# Shaping a minibinder interface against D-allulose-6-phosphate 3-epimerase

The target is D-allulose-6-phosphate 3-epimerase, a bacterial enzyme of sugar phosphate metabolism. The site considered here consists mainly of loops and adjoining helices, where charged side chains lie beside exposed backbone.

Target sequence: MMDQQADFLTGLSTDRLLAEFSLWSADLVRIADDVARVDSHVDIYHADVADGHFSPAMLLFPDLIAQLRPLTGKPVHVHLMVADGTLPDQIDQFAEAGADIISLHAENADLDRRLDQIRSHGVAAGLVLQLHTPVTAAAPWLDRLSMLTLLGTKMGIKGVGLDPQAEPRMAEARRMIDAAGKERGARILLAADGGIRDHTVPGLRRSGADTIVMGSLAFGAEDLSARMGWVHALPGPGRHAAPV

Starting sequence of the 76-residue minibinder: MRRRLILDLAVKFRRALRAYLRGRGREEVLSALVRAFHRMAERASDEELERLDEILSNPNITDEDVRRIVEAAERS

In silico complex, binder last:
Amino acid sequence: MMDQQADFLTGLSTDRLLAEFSLWSADLVRIADDVARVDSHVDIYHADVADGHFSPAMLLFPDLIAQLRPLTGKPVHVHLMVADGTLPDQIDQFAEAGADIISLHAENADLDRRLDQIRSHGVAAGLVLQLHTPVTAAAPWLDRLSMLTLLGTKMGIKGVGLDPQAEPRMAEARRMIDAAGKERGARILLAADGGIRDHTVPGLRRSGADTIVMGSLAFGAEDLSARMGWVHALPGPGRHAAPV
Amino acid sequence: MRRRLILDLAVKFRRALRAYLRGRGREEVLSALVRAFHRMAERASDEELERLDEILSNPNITDEDVRRIVEAAERS
């Protein structure tokens, strides 16, 4: 039987590392121009949403996604860093704005209901783990997830270096996902977000990342075609993808 | 559970719709079609849902396959 993620992944090759382009790092007052410039290179657009309460940042909003939607055929992944009081409304608004994947945090309340709410729109559901949240917190939800994102830095702050625990946590998540996939027959994309630099990406890929969230590596690249060639060519994990 | 299967199918259908539309459709139309799909799936027999799962899970799903599902959903 084909799994649910095979349909998600049919348009995306998982034999190579994929880049999510973080719109937070675009020129926000000329974002349509940046999208036009980068669109042929993007694997997934990544839209960080923060309300200033769940996260110290205030970031993107549904109407921006709705206006960007007709400018691209690429998948759009929305990362919701929003408080529980507004989360249900934000799920609906971003789904209607054209998100293809909506991720919420393991630290949000009522995950069972919220993950089903995302999927009721036909949108793929994702889960995000902060640095301090154990990888095993995702285990109860794996049968509903298309994406699991591990933060490698403190949430909502740009420019901070990768935490030393990011690679071991990535490897742990890779083993957990692979073990569950054998039982479920479903594939989950494992994403790395935070601390994504040219010197950190190879280790994250070898540790098991399927996607990386690139900010300045994408929007600041002098030769984006060469940057993406490098990303797509990085070797993945070795012989240690066996179940735990 | 039947509800979990319907949710899984909705995700597969939206993915197939996005590919089928190749950037030609508007989001409000896509959302409306997903809602119509939900109504159809809720009324479908378990056997019909299994057939939808076979079609929507096929990596070689065709534009014709998607179109037929869309037409069925719009009639429900």

All structures and binding changes described here are computational predictions, not experimental observations.

In the starting model, the binder's first helix lies across the site. Its Arg3, Asp8 and Arg18 form salt bridges with target Asp116, Arg119 and Asp100, respectively, while its Leu7 and Val11 rest against the target surface around Arg119. The second helix adds contacts alongside. Each step makes one or two substitutions in the best design so far, called the incumbent, and they are carried forward only if predicted binding improves.

## The first helix and the neighbouring second helix

The predicted outcome of the first step, Arg15Lys, is a large loss in engagement of the target. Binder Arg15, in the first helix, lies against target Asp7 and Phe8 and donates a hydrogen bond to the Asp7 backbone. With lysine, the binder cannot be placed reliably. Since the charge is conserved, the size or flat shape of arginine's guanidinium group probably matters more here.

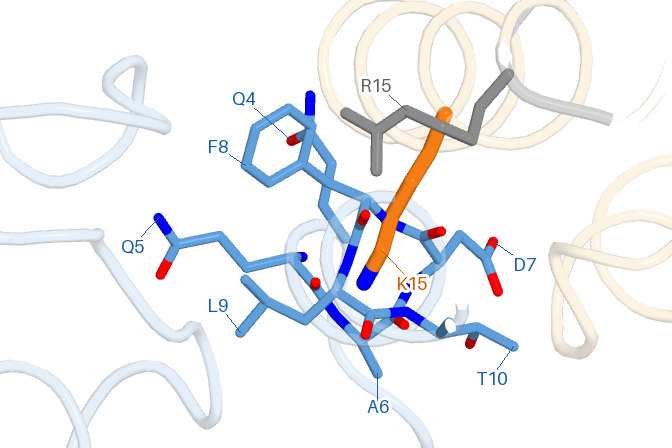
Arg15Lys, overlaid on the earlier pose near target Asp7 and Phe8, with the old side chain in gray, the new one in orange and target residues in blue. The close-ups each come from a single predicted structure, whose polar contacts are dashed; the text goes by what most predictions agree on, which may be fewer bonds.

The Ala10Ile and His38Tyr variant is likely to bind far less avidly than the incumbent. Binder Ala10 only grazes target Arg119 and Gly122, whereas His38, in the second helix, rests on target Ser120 and hydrogen bonds to its backbone. The variant has no dependable binding geometry. Tyrosine may be too long to reproduce that bond, but the two substitutions cannot be judged separately.

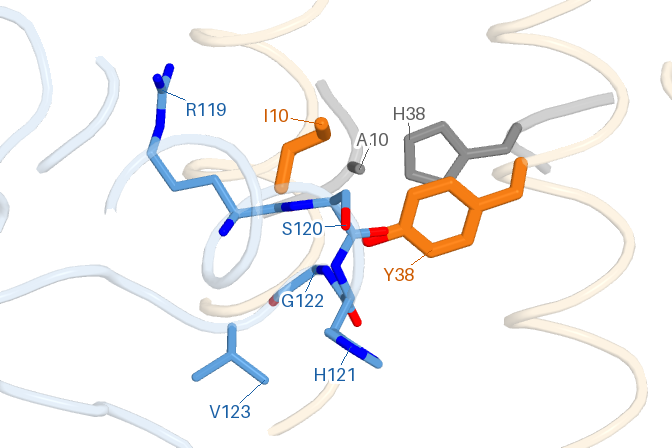
Ala10Ile and His38Tyr, overlaid on the earlier pose beside target Arg119 to Val123.

For Asp8Ala with Glu27Asn, the computed verdict is a heavy loss. Alanine cannot keep the salt bridge from binder Asp8 to target Arg119, and asparagine shortens and neutralizes a second-helix side chain that lies against target Arg69 and Gly98. No convincing complex emerges, plausibly because negative charge is removed beside target arginines.

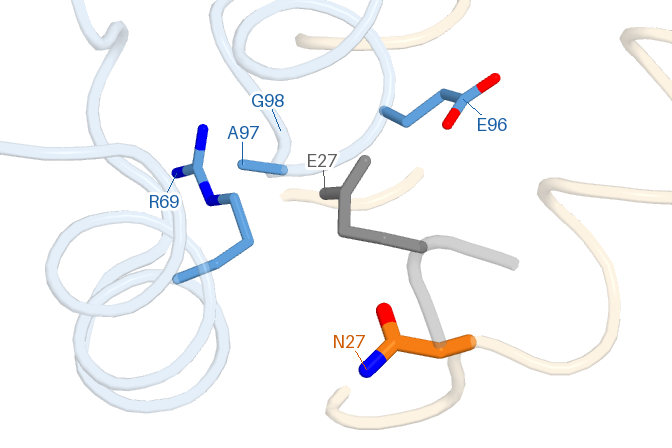
Glu27Asn, overlaid on the earlier pose near target Arg69, Glu96 and Gly98.

In short, Ala10Ile with Arg15Phe likely gives better binding, and this variant becomes the incumbent. Binder Ile10 settles onto target Gly122, which alanine hardly reaches, and binder Phe15 lies against target Leu9 and Asp100 instead of Asp7 and Phe8. Binder Arg14 exchanges hydrogen bonds to the backbone of target Ala95 and His121 for a salt bridge with Asp100, and binder Arg18 gains a bond to the backbone of target Thr72. Closer nonpolar packing is a reasonable explanation, although the earlier pairing with His38Tyr shows that Ile10 does not guarantee a gain.

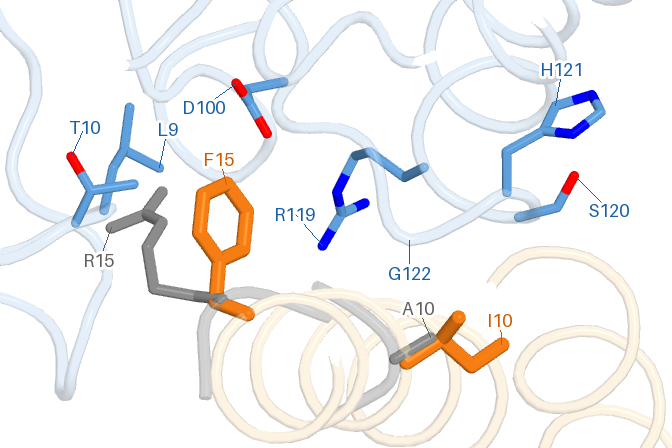
Ala10Ile and Arg15Phe with target Leu9, Asp100 and Gly122.

In terms of predicted binding, Arg14Tyr with Val34Leu falls far behind the incumbent. Binder Arg14 pairs with target Asp100, bonds to the Ala99 backbone and touches Gly122, while Val34, in the second helix, skims target His121 and Gly122. The variant docks differently, with its Tyr14 on target Thr136 and Ala139 and its Leu34 on target Ala139 and Pro140. The move suggests that the arginine helps locate the binder, though the larger leucine may also contribute.

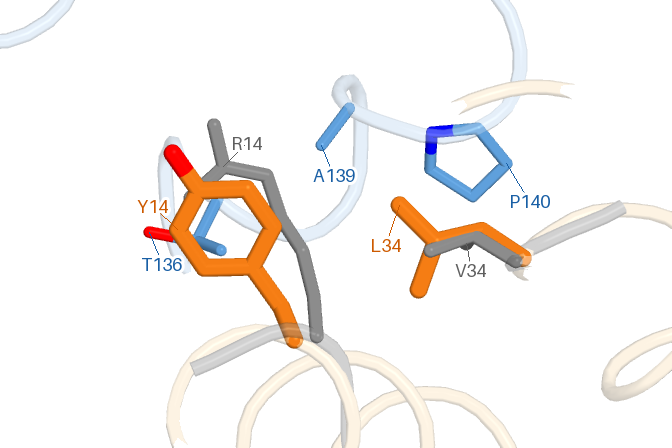
Arg14Tyr and Val34Leu near target Thr136, Ala139 and Pro140, with the old binder superposed on the new pose.

Arg14Phe with Phe15Val is expected to render the binder much less potent at binding the target. Phenylalanine cannot supply the polar bonds of binder Arg14 to target Ala99 and Asp100, and valine offers less surface than binder Phe15 to target Leu9 and Asp100. Either deficit could explain why the model finds no reliable placement.

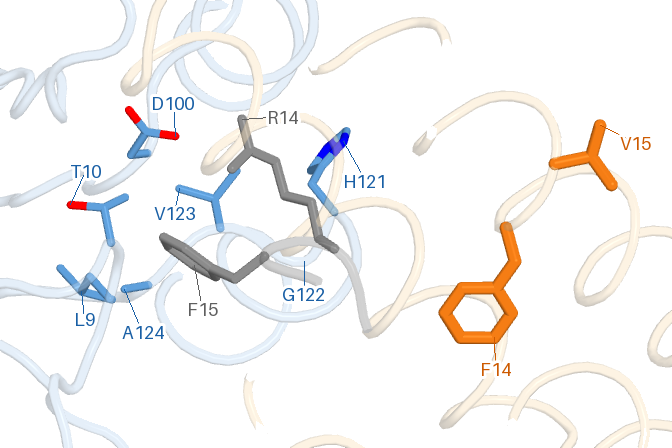
Arg14Phe and Phe15Val, overlaid on the earlier pose near target Leu9, Asp100 and Gly122.

The modelled outcome of Ile10Ala with Ser31Val is a large loss of engagement. Back at alanine, binder position 10 only brushes target Arg119 and Gly122. In the second helix, Ser31 has a marginal contact with target Glu96, and valine makes no lasting one. Binder Arg18 also loses its bonds to the backbone of target Thr72 and Gly73. The result fits a packing role for isoleucine without isolating it.

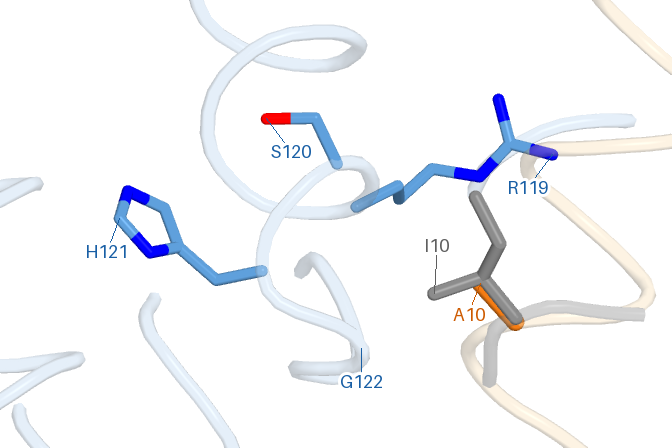
Ile10Ala beside target Arg119 to Gly122.

## Charged positions on the first and third helices

The Lys12Asp variant is likely to bind much less avidly than the incumbent. Binder Lys12 has no persistent target partner at this stage, yet with aspartate the complex becomes uncertain. Direct contacts do not explain this. Charge reversal or aspartate's poor helix propensity might.

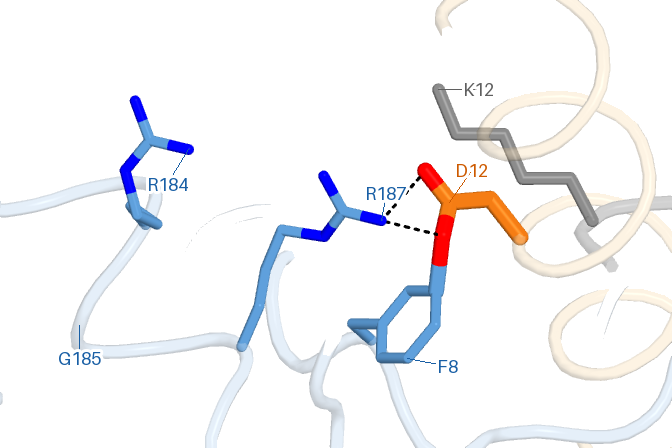
Lys12Asp with target Phe8, Arg184 and Arg187.

For Glu54Arg, the computed verdict is a gain, and the substitution is carried forward. Position 54, in the binder's third helix, makes no sustained contact with the target before or after. Elsewhere, binder Arg18 moves its hydrogen bonding from the backbone of target Thr72 and Gly73 to that of Gly98, and both it and binder Glu27 come to lie against target Arg69. Any benefit appears indirect, and the contacts leave its cause open.

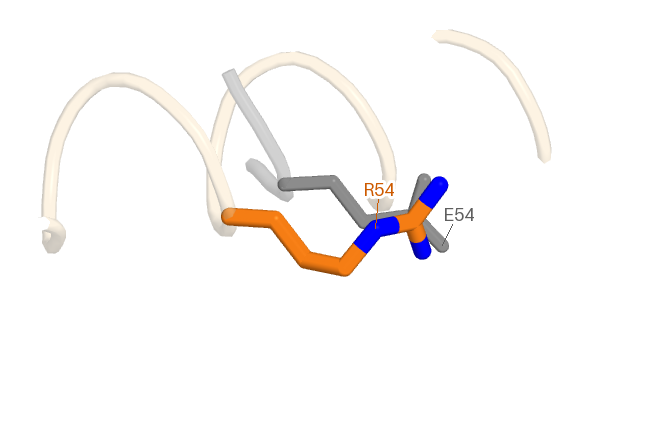
Glu54Arg, with no target residue near enough to be drawn.

Put briefly, Arg18Ile likely means much worse binding. Binder Arg18 forms a salt bridge with target Asp100 and bonds to the Gly98 backbone, despite lying against the like-charged Arg69. Isoleucine can make neither bond, and the variant has no trustworthy docked arrangement. These polar interactions seem to outweigh any repulsion.

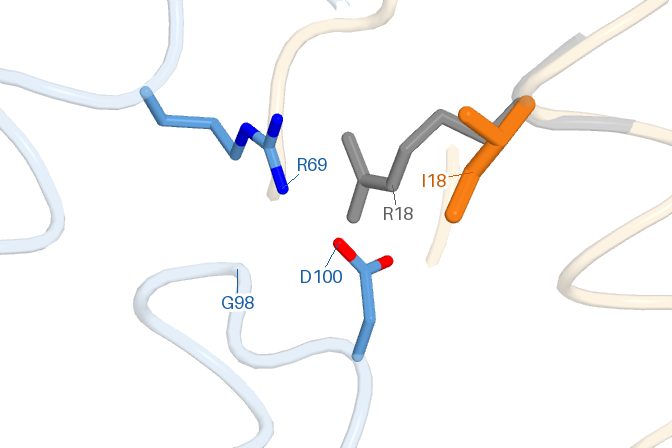
Arg18Ile, overlaid on the earlier pose near target Arg69, Gly98 and Asp100.

In terms of predicted binding, Arg4Gln with Gly23Ala is an improvement, and both substitutions enter the incumbent. Binder Arg4 pairs with target Asp143 but sits close to the positive Arg144. Glutamine instead hydrogen bonds to target Asp116 and Arg119 and rests against Arg144 without charge repulsion. Binder position 23 has no stable target contact in either form, though alanine may steady the first helix, so either change could be responsible. Binder Lys12 now meets target Phe8, and binder Arg18 and Arg22 engage target Gly73, while the contacts with target Arg69 and Gly98 gained with Glu54Arg disappear.

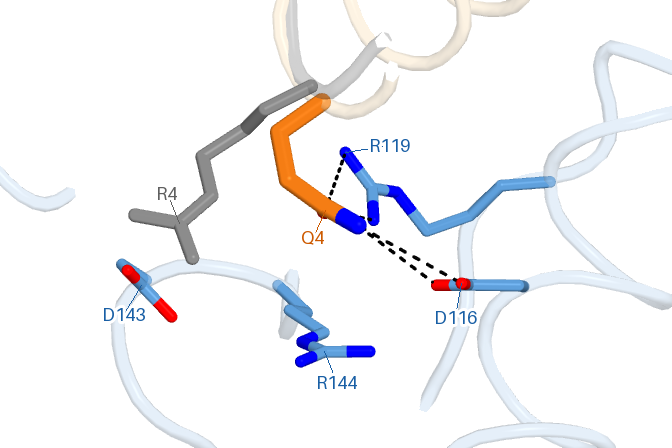
Arg4Gln among target Asp116, Arg119, Asp143 and Arg144.

## The surface around target Arg119 and Gly122

Val11Phe with Val34His is predicted to leave the binder far less potent at binding the target. Binder Val11 nestles among target Leu9, Arg119, Gly122, Val123 and Ala124, whereas binder Val34 only skirts target His121 and Gly122. The variant cannot be docked with confidence. An aromatic ring may overfill the space around position 11, although the histidine could share responsibility.

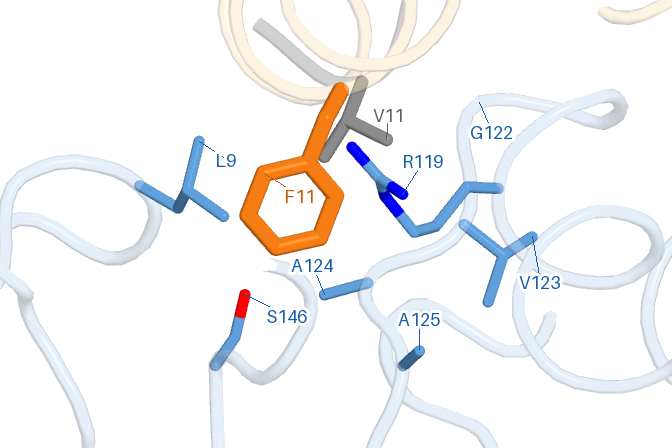
Val11Phe, overlaid on the earlier pose among target Leu9, Arg119 and Gly122 to Ala124.

The computed outcome of Gln4Tyr with Ser57Trp is a steep loss of engagement. Binder Tyr4 touches and hydrogen bonds to target Arg144 but lacks glutamine's bonds to Asp116 and Arg119. In the third helix, position 57 goes from grazing target Phe8 to lying on target Arg184. Binder Val11 and Pro59 lose their respective contacts with target Leu9 and Phe8. New bonds from binder Arg22 to the backbone of target Pro70 and Thr72 apparently do not compensate.

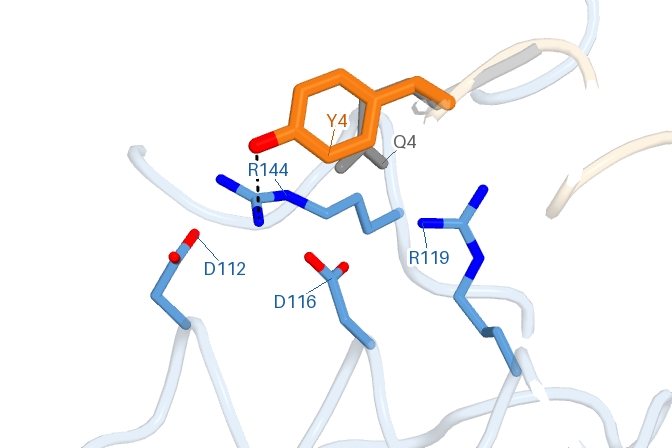
Gln4Tyr near target Asp116, Arg119 and Arg144.

The Asp8His and Arg18Leu variant is likely to bind far less avidly than the incumbent. This step removes the side chains that form salt bridges to target Arg119 and Asp100, along with the bond from binder Arg18 to the backbone of target Gly73. No well-defined complex remains. As in the earlier steps at these positions, lost charge pairing is a plausible cause.

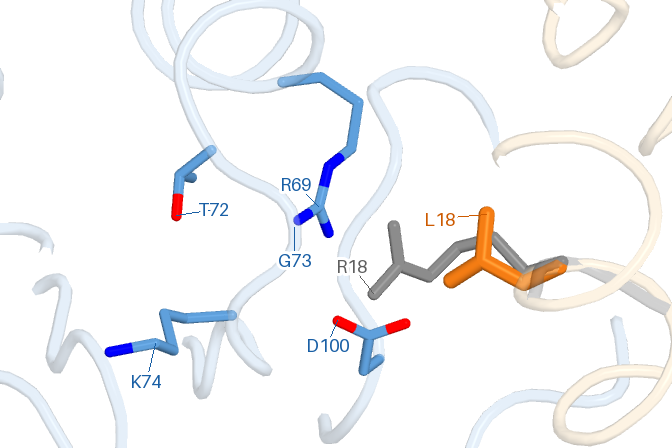
Arg18Leu, overlaid on the earlier pose near target Arg69, Gly73 and Asp100.

For Ile10Pro with Ala36Leu, the model's verdict is a large loss. Proline replaces the packing of binder Ile10 on target Gly122 with glancing contacts, while position 36, in the second helix, has no regular target partner in either form. The binder shifts: its Gln4 loses target Asp116 and Arg144 and its Val11 loses target Leu9, although its Arg14 gains a bond to the backbone of target Gly98. Proline lacks a backbone amide hydrogen and probably distorts the first helix.

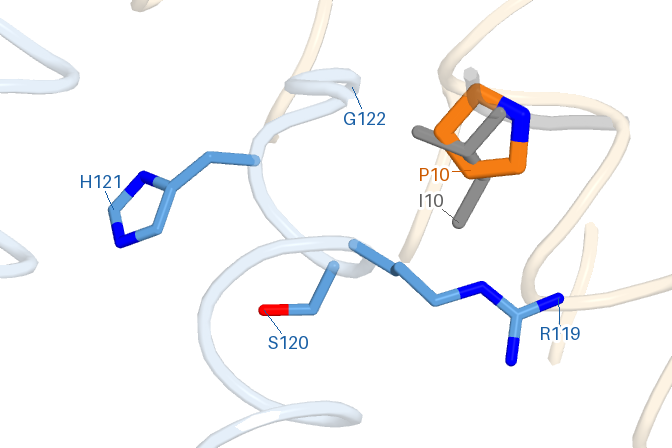
Ile10Pro beside target Arg119, Ser120 and Gly122.

## Contacts with target Gly73, Glu96, Asp100 and Phe8

In short, Arg22Gln with Arg35Lys likely leaves binding about the same, and the incumbent is retained. Binder Gln22 rests on target Gly73 as arginine does, and Lys35, in the second helix, preserves a salt bridge with target Glu96. Each replacement seems able to do its predecessor's job.

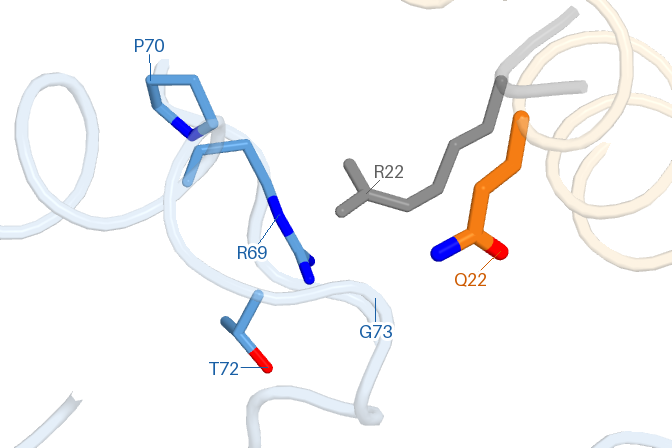
Arg22Gln near target Pro70, Thr72 and Gly73.

In terms of modelled binding, Arg14Val with Asn58Tyr is a major setback. Binder Val14 still touches target Gly122 but loses arginine's interactions with Ala99, Asp100 and Val123. In a binder loop, Tyr58 gives up asparagine's faint contact with target Phe8. Binder Asp8 gains a salt bridge with target Arg184, but binder Val11, Arg18 and Arg35 part from target Leu9, Gly73 and Glu96, respectively. This again suggests an anchoring role for Arg14, although it is never substituted alone.

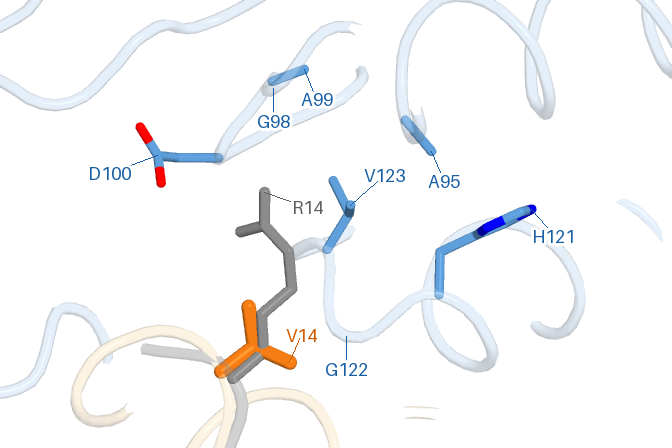
Arg14Val with target Ala99, Asp100, Gly122 and Val123.

Lys12Trp with Ser31Arg is expected to make the binder much less potent at binding the target. In the incumbent, binder Lys12 lies against target Phe8 and binder Ser31 hydrogen bonds to target Glu96. The variant yields no credible placement, even though arginine could in principle pair with that glutamate. Added bulk at either position may be the obstacle.

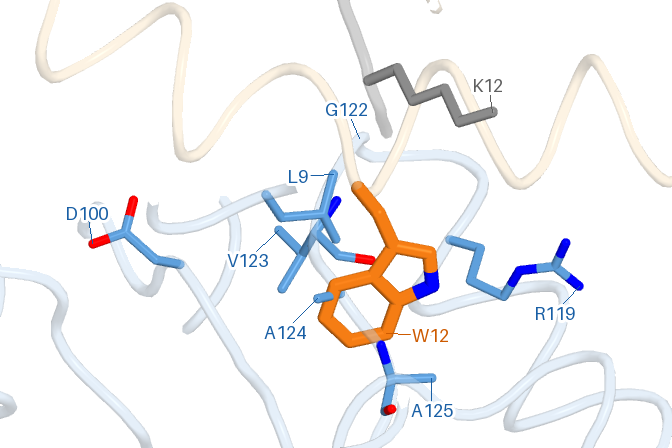
Lys12Trp, overlaid on the earlier pose with target Leu9, Asp100, Arg119 and Gly122 to Ala125.

## The interface as a whole

The best design carries Arg4Gln, Ala10Ile, Arg15Phe, Gly23Ala and Glu54Arg. It is predicted to bind far better than the starting design, and its interface is modelled with confidence.

Final sequence: MRRQLILDLIVKFRFALRAYLRARGREEVLSALVRAFHRMAERASDEELERLDRILSNPNITDEDVRRIVEAAERS

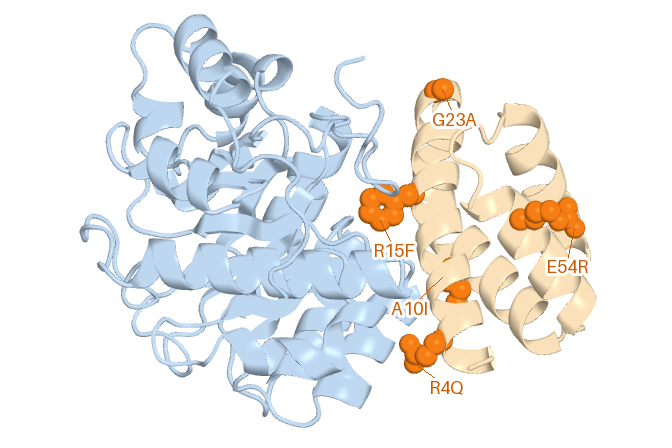
The final complex, with the target in pale blue, the binder in pale orange and side chains that differ from the start as orange spheres.

The predictions favor a first helix with a closely fitted nonpolar centre. Binder Leu7 lies on target Asp116, Arg119 and Ser120, binder Ile10 and a compact Val11 cover the region around target Gly122, and binder Phe15 presents a broad ring to target Leu9, Asp100 and Ala124.

Around this centre they favor complementary polar groups: binder Arg3 for target Asp116, binder Asp8 for target Arg119, and binder Arg14 and Arg18 for target Asp100 and nearby backbone. Neutral glutamine appears to suit binder position 4, among mixed target charges. The second helix meets target Glu96 with a small hydrogen-bonding residue at 31 and either arginine or lysine at 35, and meets target Ser120 with His38. Positive residues are also preferred over acidic ones at binder positions 12 and 54, for less clear reasons.

The clearest predicted liabilities, each tested alone, are lysine at binder position 15, aspartate at 12 and isoleucine at 18. With less certainty, the paired steps argue against uncharged replacements for binder Asp8 or Arg14, bulky residues at 11 or 31, and proline within the first helix.